# A nanobody on the helical face of a bacterial HPt domain

Target, a bacterial histidine-containing phosphotransfer (HPt) domain protein: MTDRFRQERIKNYLLNQFNLPAEQIETMIPGFITSLADHLAKLEEAFHGGDLEKLGRAGHTIKGALLNLGLHECADLAYEIEKKGKKQQGDSELERLFVTLRDTLQPYLQ

Starting binder, a 122-residue nanobody: QVQLQESGGGLVQPGGSLRLSCAASGYTFDDASMNWVRQAPGEGREWVSGIFLVFDVTYYADSVKGRFTIARDNVKNTLYLLMDSLKSDDTAVYYCARADGFTPPGGPYDYWGQGTQVTVSS

Modelled complex:
Amino acid sequence: MTDRFRQERIKNYLLNQFNLPAEQIETMIPGFITSLADHLAKLEEAFHGGDLEKLGRAGHTIKGALLNLGLHECADLAYEIEKKGKKQQGDSELERLFVTLRDTLQPYLQ
Amino acid sequence: QVQLQESGGGLVQPGGSLRLSCAASGYTFDDASMNWVRQAPGEGREWVSGIFLVFDVTYYADSVKGRFTIARDNVKNTLYLLMDSLKSDDTAVYYCARADGFTPPGGPYDYWGQGTQVTVSS
Repeated sequence: MTDRFRQERIKNYLLNQFNLPAEQIETMIPGFITSLADHLAKLEEAFHGGDLEKLGRAGHTIKGALLNLGLHECADLAYEIEKKGKKQQGDSELERLFVTLRDTLQPYLQ
Repeated sequence: QVQLQESGGGLVQPGGSLRLSCAASGYTFDDASMNWVRQAPGEGREWVSGIFLVFDVTYYADSVKGRFTIARDNVKNTLYLLMDSLKSDDTAVYYCARADGFTPPGGPYDYWGQGTQVTVSS
């Protein structure tokens, strides 16, 4: 089931940031969710592939997307992943950061 | 560094169509937004449409929704505004504007083009 309460958080953030009718903001939400899911999939691919440079770039991209949607705690996790990737630090802390980000985001993507 | 150049404006009759282009050069960020803003004679700037590049999500001012379409071509690094069902109230200089990161309608914007004139007249 798509988590309506989680998508409502994104909608309310955007309503506070945009001077647009709520109806239009609501029509934008599916595109945001689809794109966010794509970015997470690319991050996961880079993580499992062990390509730390690609992981750093994917971390940077999803961080930007999360900030735009007001998901600042998730963006902080993405930033730590970005830094690990850029520093070539493929350690157990990186795995923990990735698992935490994925699990935190899943309710938004359902 | 980022440079924006609009083109495609002109004179058109009410009900007509135009396609505006904004050629971008220089550095771009994934989290940028691209926007069309217009200014009619003697009036302030009015935000028309925007796109979040990272999401490929588009949005429109009420006054143009259903008539205008914002689009982009990543290969050509070009933003478009397809304008259908033009009205005399659409007469304005149209500007392409870019914000690095999230920016609400109306700005502020970090980079501006020089503008292209659209005139809708019988």

Numbering is sequential along each chain and follows no antibody scheme. Every structure and outcome here is a model's prediction, with no experiment behind it.

The site combines a hydrophobic patch (target Phe18, Leu20, Met28 and Phe32) with a helical surface of small and polar residues (target Ser35, His39, Gly64, Ala65 and Asn68). The binder's CDR2 loop spans both, while CDR3 lies against target Gln17, Phe18, Leu20 and Asn68. All mutations are in the binder, and each mutant is compared with its parent, the best design so far.

## CDR3 and CDR2 around target Phe18

The first mutant changes phenylalanine 102 to methionine and threonine 103 to valine, and its predicted binding is stronger than the parent's. Met102 gives up target Gln17, keeps Phe18 and Asn68, and adds a backbone hydrogen bond to Asn68. Val103 only grazes target Phe18, and binder Phe52 gains target Met28. Flexible methionine may let the backbone settle closer, though neither mutation is tested alone. Both are carried forward.

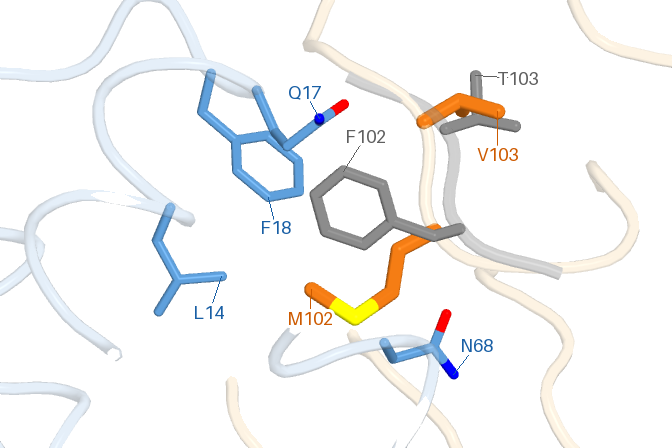
Phenylalanine 102 to methionine and threonine 103 to valine, with old side chains gray, new ones orange, and target Leu14, Gln17, Phe18 and Asn68 blue. Dashes in these pictures mark polar contacts in a single prediction; the text counts only contacts that most of the models share.

With phenylalanine 52 to leucine and proline 105 to glycine, modelled binding worsens. In the parent, Phe52 rests on target Phe18, Met28 and Phe32, and Pro105 on target Phe18 and Leu20. The mutant cannot be placed reliably. Glycine removes both a packing surface and a backbone restraint, which may loosen CDR3.

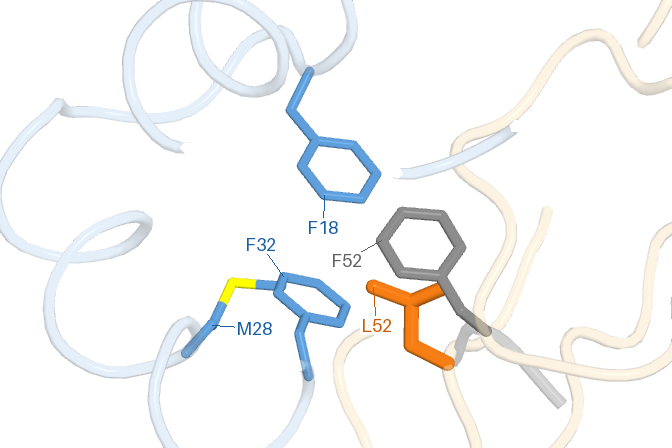
Phenylalanine 52 to leucine, beside target Phe18, Met28 and Phe32.

With phenylalanine 52 to leucine applied alone, binding is expected to stay about the same. Leucine keeps only target Phe32, so the ring's other contacts seem dispensable. This points to Gly105, alone or in combination, as the preceding mutant's liability. The parent keeps Phe52.

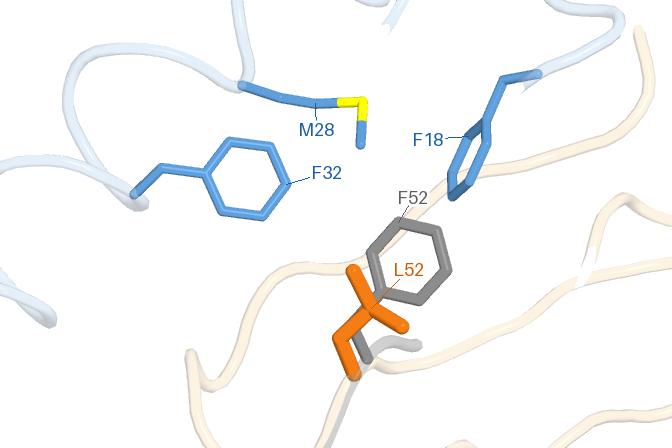
Phenylalanine 52 to leucine as a single mutation, with target Phe18, Met28 and Phe32.

## The CDR2 tip and its flanks

Changing phenylalanine 55 to asparagine and methionine 102 to tyrosine sharply lowers predicted affinity. Phe55 normally sits in a pocket formed by target Phe32, Ser35, Ala65, Asn68 and Leu69, and Met102 lies against target Phe18 and Asn68. No dependable complex emerges. A small polar amide probably fills that pocket poorly, but the tyrosine may contribute too.

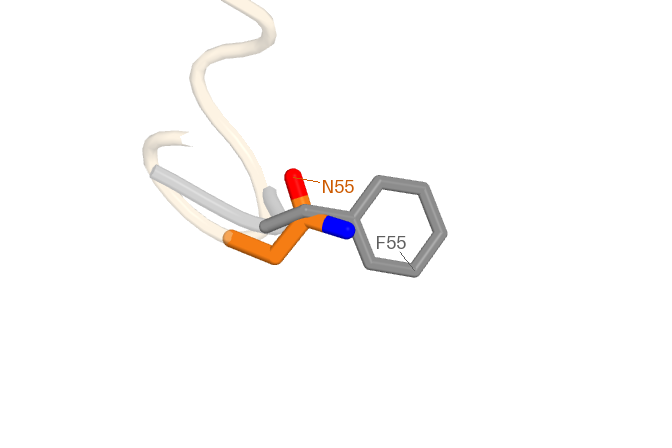
Phenylalanine 55 to asparagine, with the parent superposed on the mutant's pose.

Valine 54 to leucine is computed to be strongly affinity-enhancing. The backbone hydrogen bonds to target Ser35 and His39 persist, while side-chain packing shifts from His39 to Gly64 and Ala65. Such small residues leave a helix surface exposed, and leucine's extra reach plausibly lets it cover that surface. Leu54 joins the parent.

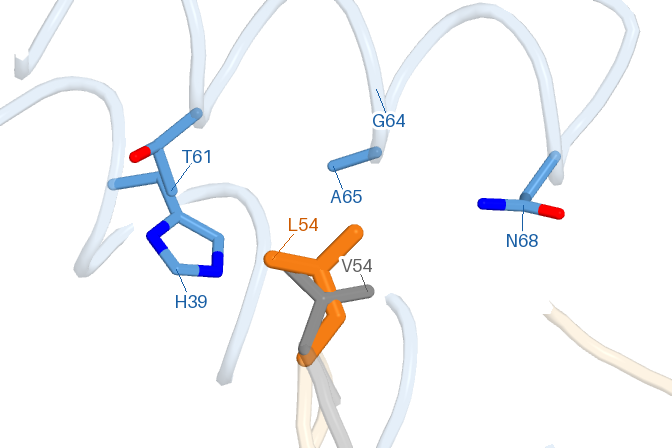
Valine 54 to leucine, among target His39, Thr61, Gly64, Ala65 and Asn68.

The next mutant carries phenylalanine 52 to methionine and threonine 58 to arginine, and its modelled binding is weaker than the parent's. Position 52 touches target Phe18 and Phe32 before and after, and position 58 still only brushes target Met28. Binder Met102 loses the contact with target Phe32 that it makes in this parent, while binder Trp47, Tyr59 and Tyr60 gain contacts. These mixed shifts do not explain the decline.

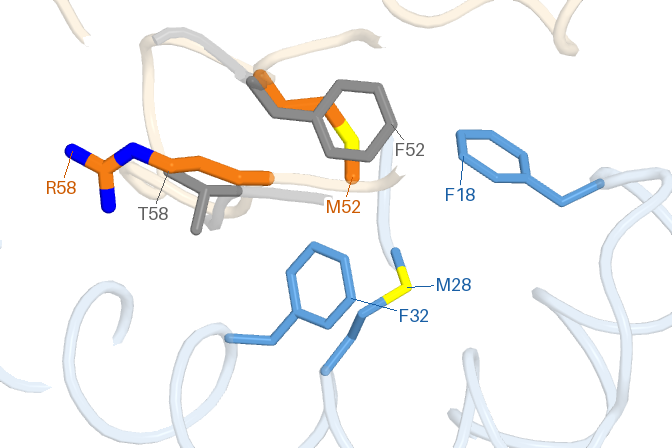
Phenylalanine 52 to methionine and threonine 58 to arginine, near target Phe18, Met28 and Phe32.

Predicted binding with leucine 54 to alanine and valine 57 to isoleucine worsens greatly. The parent's Leu54 covers target Gly64 and Ala65, and its Val57 fits against target Met28, Gly31 and Phe32. The mutant's placement is uncertain. Alanine probably falls short of the surface that leucine covers, and isoleucine may crowd its own site.

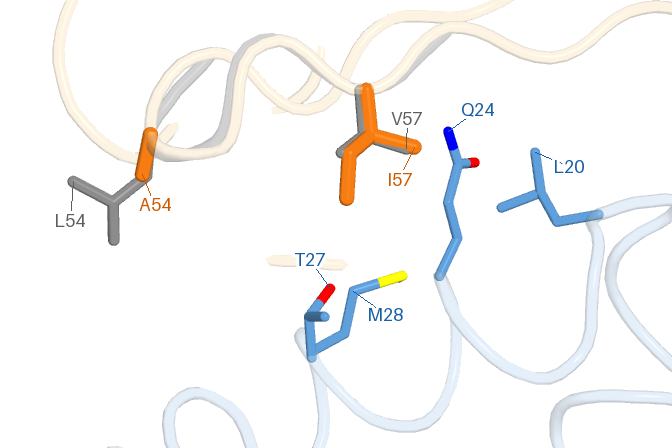
Leucine 54 to alanine and valine 57 to isoleucine, with the parent superposed on the mutant's pose and target Leu20, Gln24, Thr27 and Met28 drawn.

## Position 102 and the strand along target Met28

With valine 57 to tyrosine and methionine 102 to aspartate applied, binding is expected to be greatly reduced. The model finds no convincing arrangement. A large ring replaces valine at the close approach to target Gly31, and a charge replaces methionine beside target Phe18 and Phe32. Either could disrupt the fit.

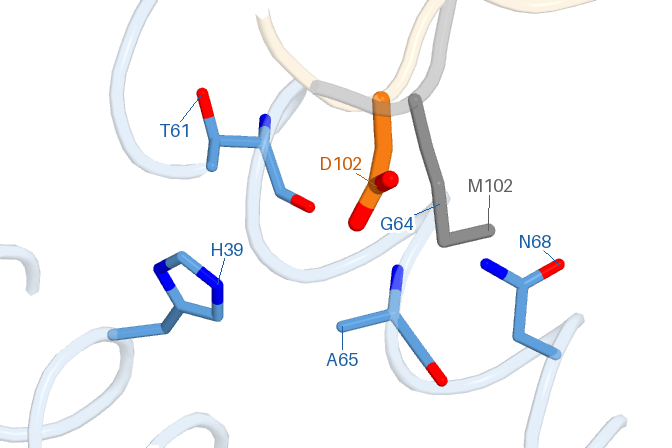
Methionine 102 to aspartate, with the parent superposed on the mutant's pose and target His39, Thr61, Gly64, Ala65 and Asn68 drawn.

Changing tyrosine 59 to methionine and methionine 102 to glutamine lowers computed affinity steeply. Met59 retains the tyrosine's partners, target Leu20 and Met28. Gln102 stays on target Asn68 but leaves Phe18 and Phe32, hydrogen bonding instead to Tyr13 and the backbone of Leu67. The backbone bond to target Ser35 passes from binder Leu54 to Phe55. The new polar contacts apparently fail to repay lost hydrophobic burial, although removing the ring at 59 may also matter.

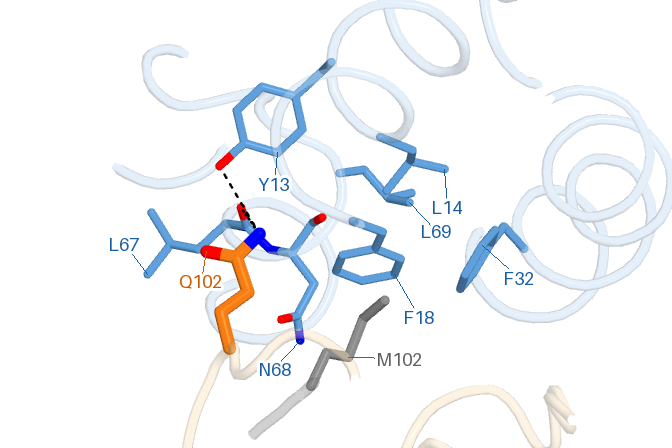
Methionine 102 to glutamine, with target residues including Tyr13, Phe18, Phe32, Leu67 and Asn68.

## The surface around target Ala65

The pairing of phenylalanine 55 to tryptophan with proline 105 to glutamine is predicted to be strongly affinity-reducing. No trustworthy structure results. Tryptophan may be too large for the pocket that Phe55 occupies, while glutamine replaces a rigid ring lying on target Leu20. Their effects cannot be separated.

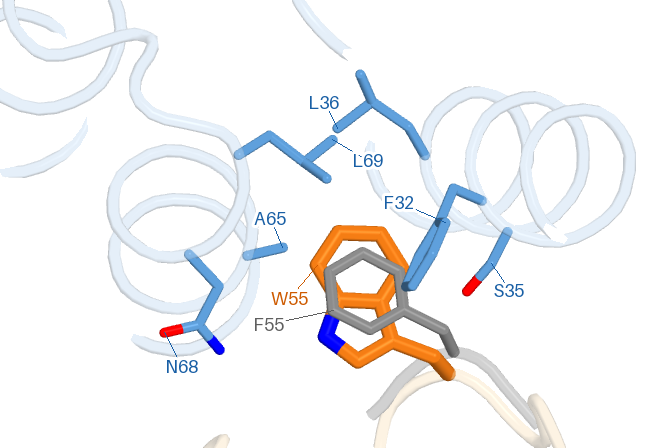
Phenylalanine 55 to tryptophan, among target Phe32, Ser35, Leu36, Ala65, Asn68 and Leu69.

For the mutant with leucine 54 to histidine, modelled binding is far weaker than the parent's. His54 keeps the backbone bond to target Ser35, hydrogen bonds to His39, and lies against His39, Thr61 and Ala65. However, it loses target Gly64 and the backbone bond to His39, and binder Tyr59 leaves target Met28. The site seems to prefer an aliphatic group to a polar ring, which is costly to strip of water.

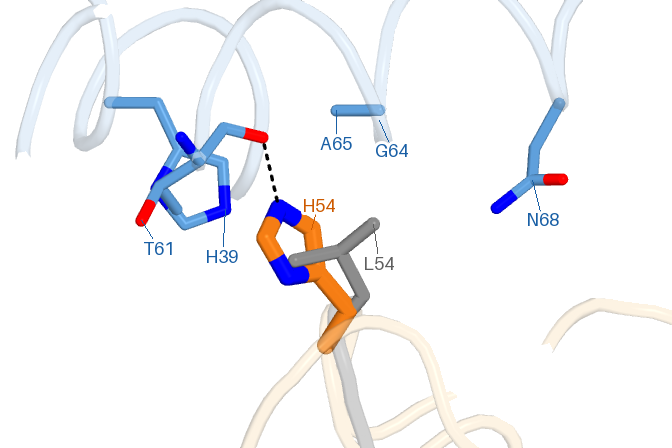
Leucine 54 to histidine, among target His39, Thr61, Gly64, Ala65 and Asn68.

Computed binding with phenylalanine 55 to lysine deteriorates severely. The binder has no well-defined position on the target. This single mutation isolates position 55, and the likely cost is trading an aromatic ring for a charge beside target Phe32, Ala65 and Leu69.

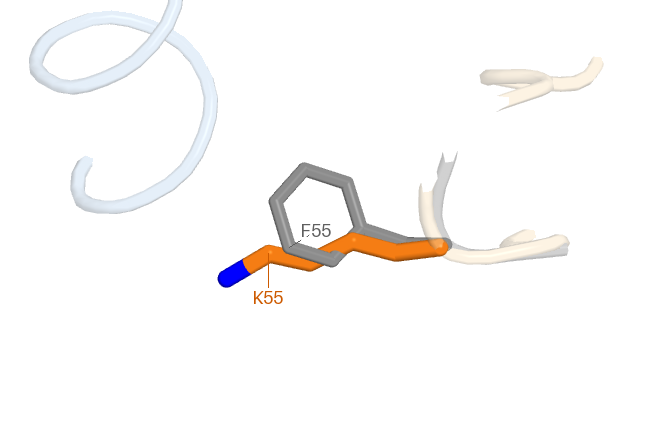
Phenylalanine 55 to lysine, with the parent superposed on the mutant's pose.

## CDR1 together with CDR2

With phenylalanine 29 to serine and phenylalanine 52 to leucine applied, binding is expected to be enhanced. Neither residue at 29 makes a lasting target contact, and Leu52 preserves the packing against target Phe18 and Phe32. Binder Trp47 gains target Leu20, binder Tyr59 gains target Phe18, and binder Tyr60 gains a backbone bond to target Gln24, while Met102 loses target Phe32.

The same shifts accompany the Met52 and Arg58 mutant, so they cannot account for the gain. Serine may act indirectly through CDR1, or Leu52, neutral earlier, may suit a parent containing Leu54. Both mutations are carried forward.

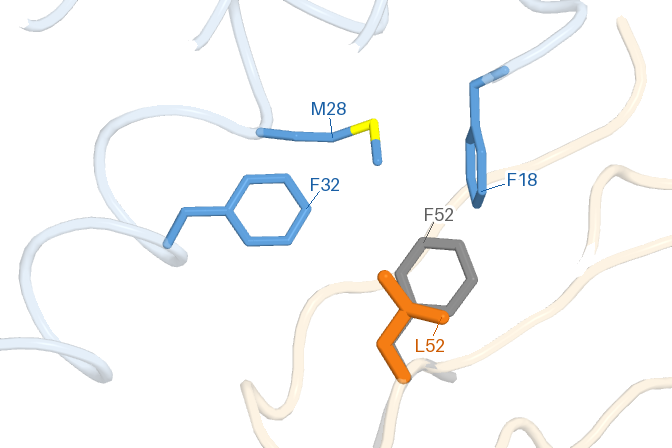
Phenylalanine 52 to leucine, next to target Phe18, Met28 and Phe32.

Changing aspartate 31 to leucine and phenylalanine 55 to asparagine greatly lowers predicted affinity. The complex is too uncertain for contacts to be assigned. Leucine's side chain cannot reproduce the hydrogen bond from Asp31 to target Asn68, and asparagine again removes the ring at 55. Neither loss is isolated here.

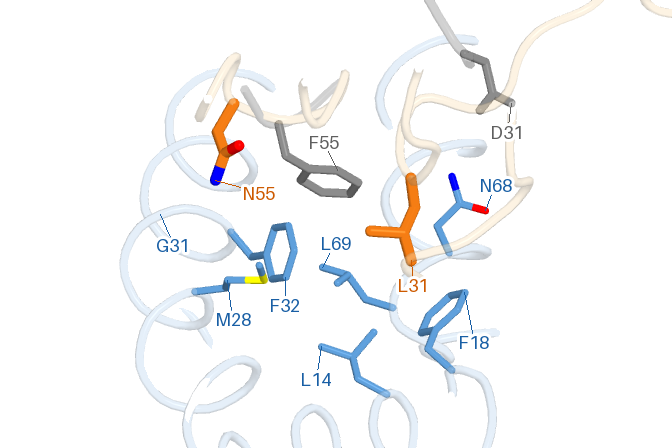
Aspartate 31 to leucine and phenylalanine 55 to asparagine, with target residues including Phe18, Phe32, Asn68 and Leu69.

## The approach to target Gly31

The combination of valine 57 to isoleucine and proline 105 to asparagine is modelled as affinity-reducing. Ile57 meets target Met28, Gly31 and Phe32, as valine does. Asn105 leaves target Phe18 and Leu20 for Asn19, touching it and hydrogen bonding to its backbone, and binder Met102 regains a backbone bond to target Asn68. Losing proline's packing and rigidity is a plausible cause, though isoleucine may share responsibility.

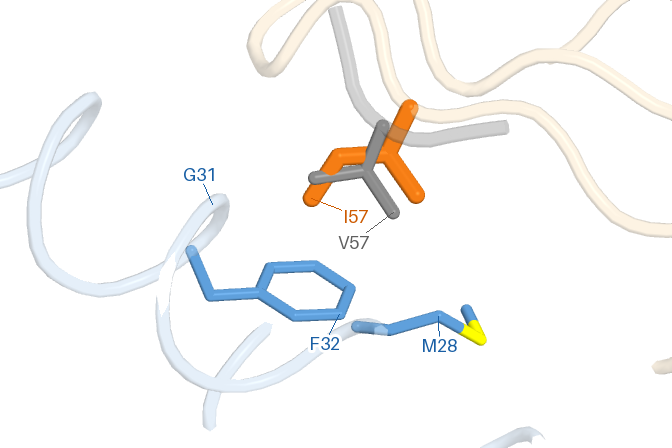
Valine 57 to isoleucine, against target Met28, Gly31 and Phe32.

In the mutant with phenylalanine 55 to tryptophan and valine 57 to tyrosine, predicted binding is far weaker than the parent's. Trp55 keeps the pocket contacts and hydrogen bonds to target Asn68, while Tyr57 loses target Gly31 and bonds to Gln24. Binder Asp31, Trp47 and Leu52 lose target Asn68, Leu20 and Phe18, respectively. The larger rings probably fit only by displacing their neighbours.

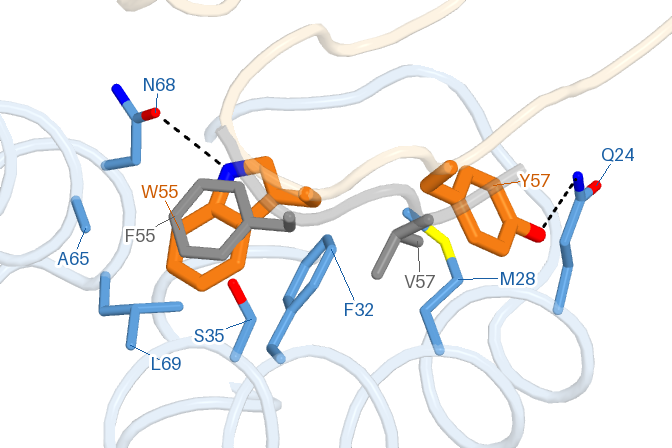
Phenylalanine 55 to tryptophan and valine 57 to tyrosine, with target residues including Gln24, Met28, Phe32 and Asn68.

## The interface as a whole

The best design carries Ser29, Leu52, Leu54, Met102 and Val103. It is predicted to bind far more strongly than the starting nanobody, and its interface is modelled with moderate confidence.

Final sequence: QVQLQESGGGLVQPGGSLRLSCAASGYTSDDASMNWVRQAPGEGREWVSGILLLFDVTYYADSVKGRFTIARDNVKNTLYLLMDSLKSDDTAVYYCARADGMVPPGGPYDYWGQGTQVTVSS

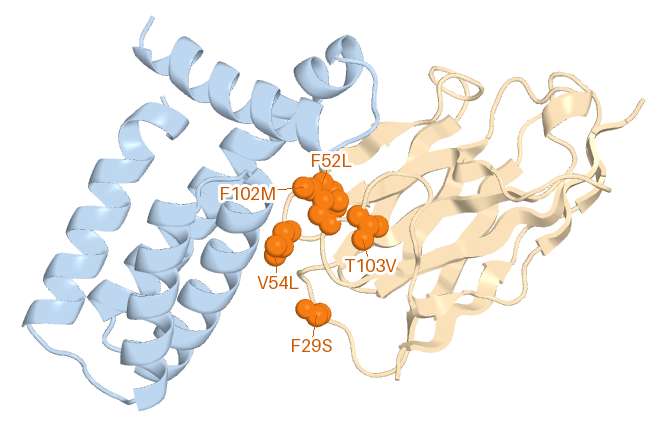
The final complex, with the target pale blue, the binder pale orange and the mutated side chains as orange spheres.

The predictions favor a closely fitted hydrophobic CDR2 tip. The clearest preferences are leucine at 54, covering target Gly64 and Ala65 with backbone bonds to Ser35 and His39, and phenylalanine at 55, in the pocket by target Phe32 and Leu69. Position 52 accepts leucine or phenylalanine. Paired mutations suggest, less firmly, a compact valine at 57, tyrosine at 59, a flexible nonpolar methionine at 102 and proline at 105.

The predictions disfavor polar or charged replacements at 54, 55 and 102, larger rings at 55 and 57, and loss of Pro105. On this surface, mutants that gain hydrogen bonds while giving up nonpolar packing generally fare worse in the model.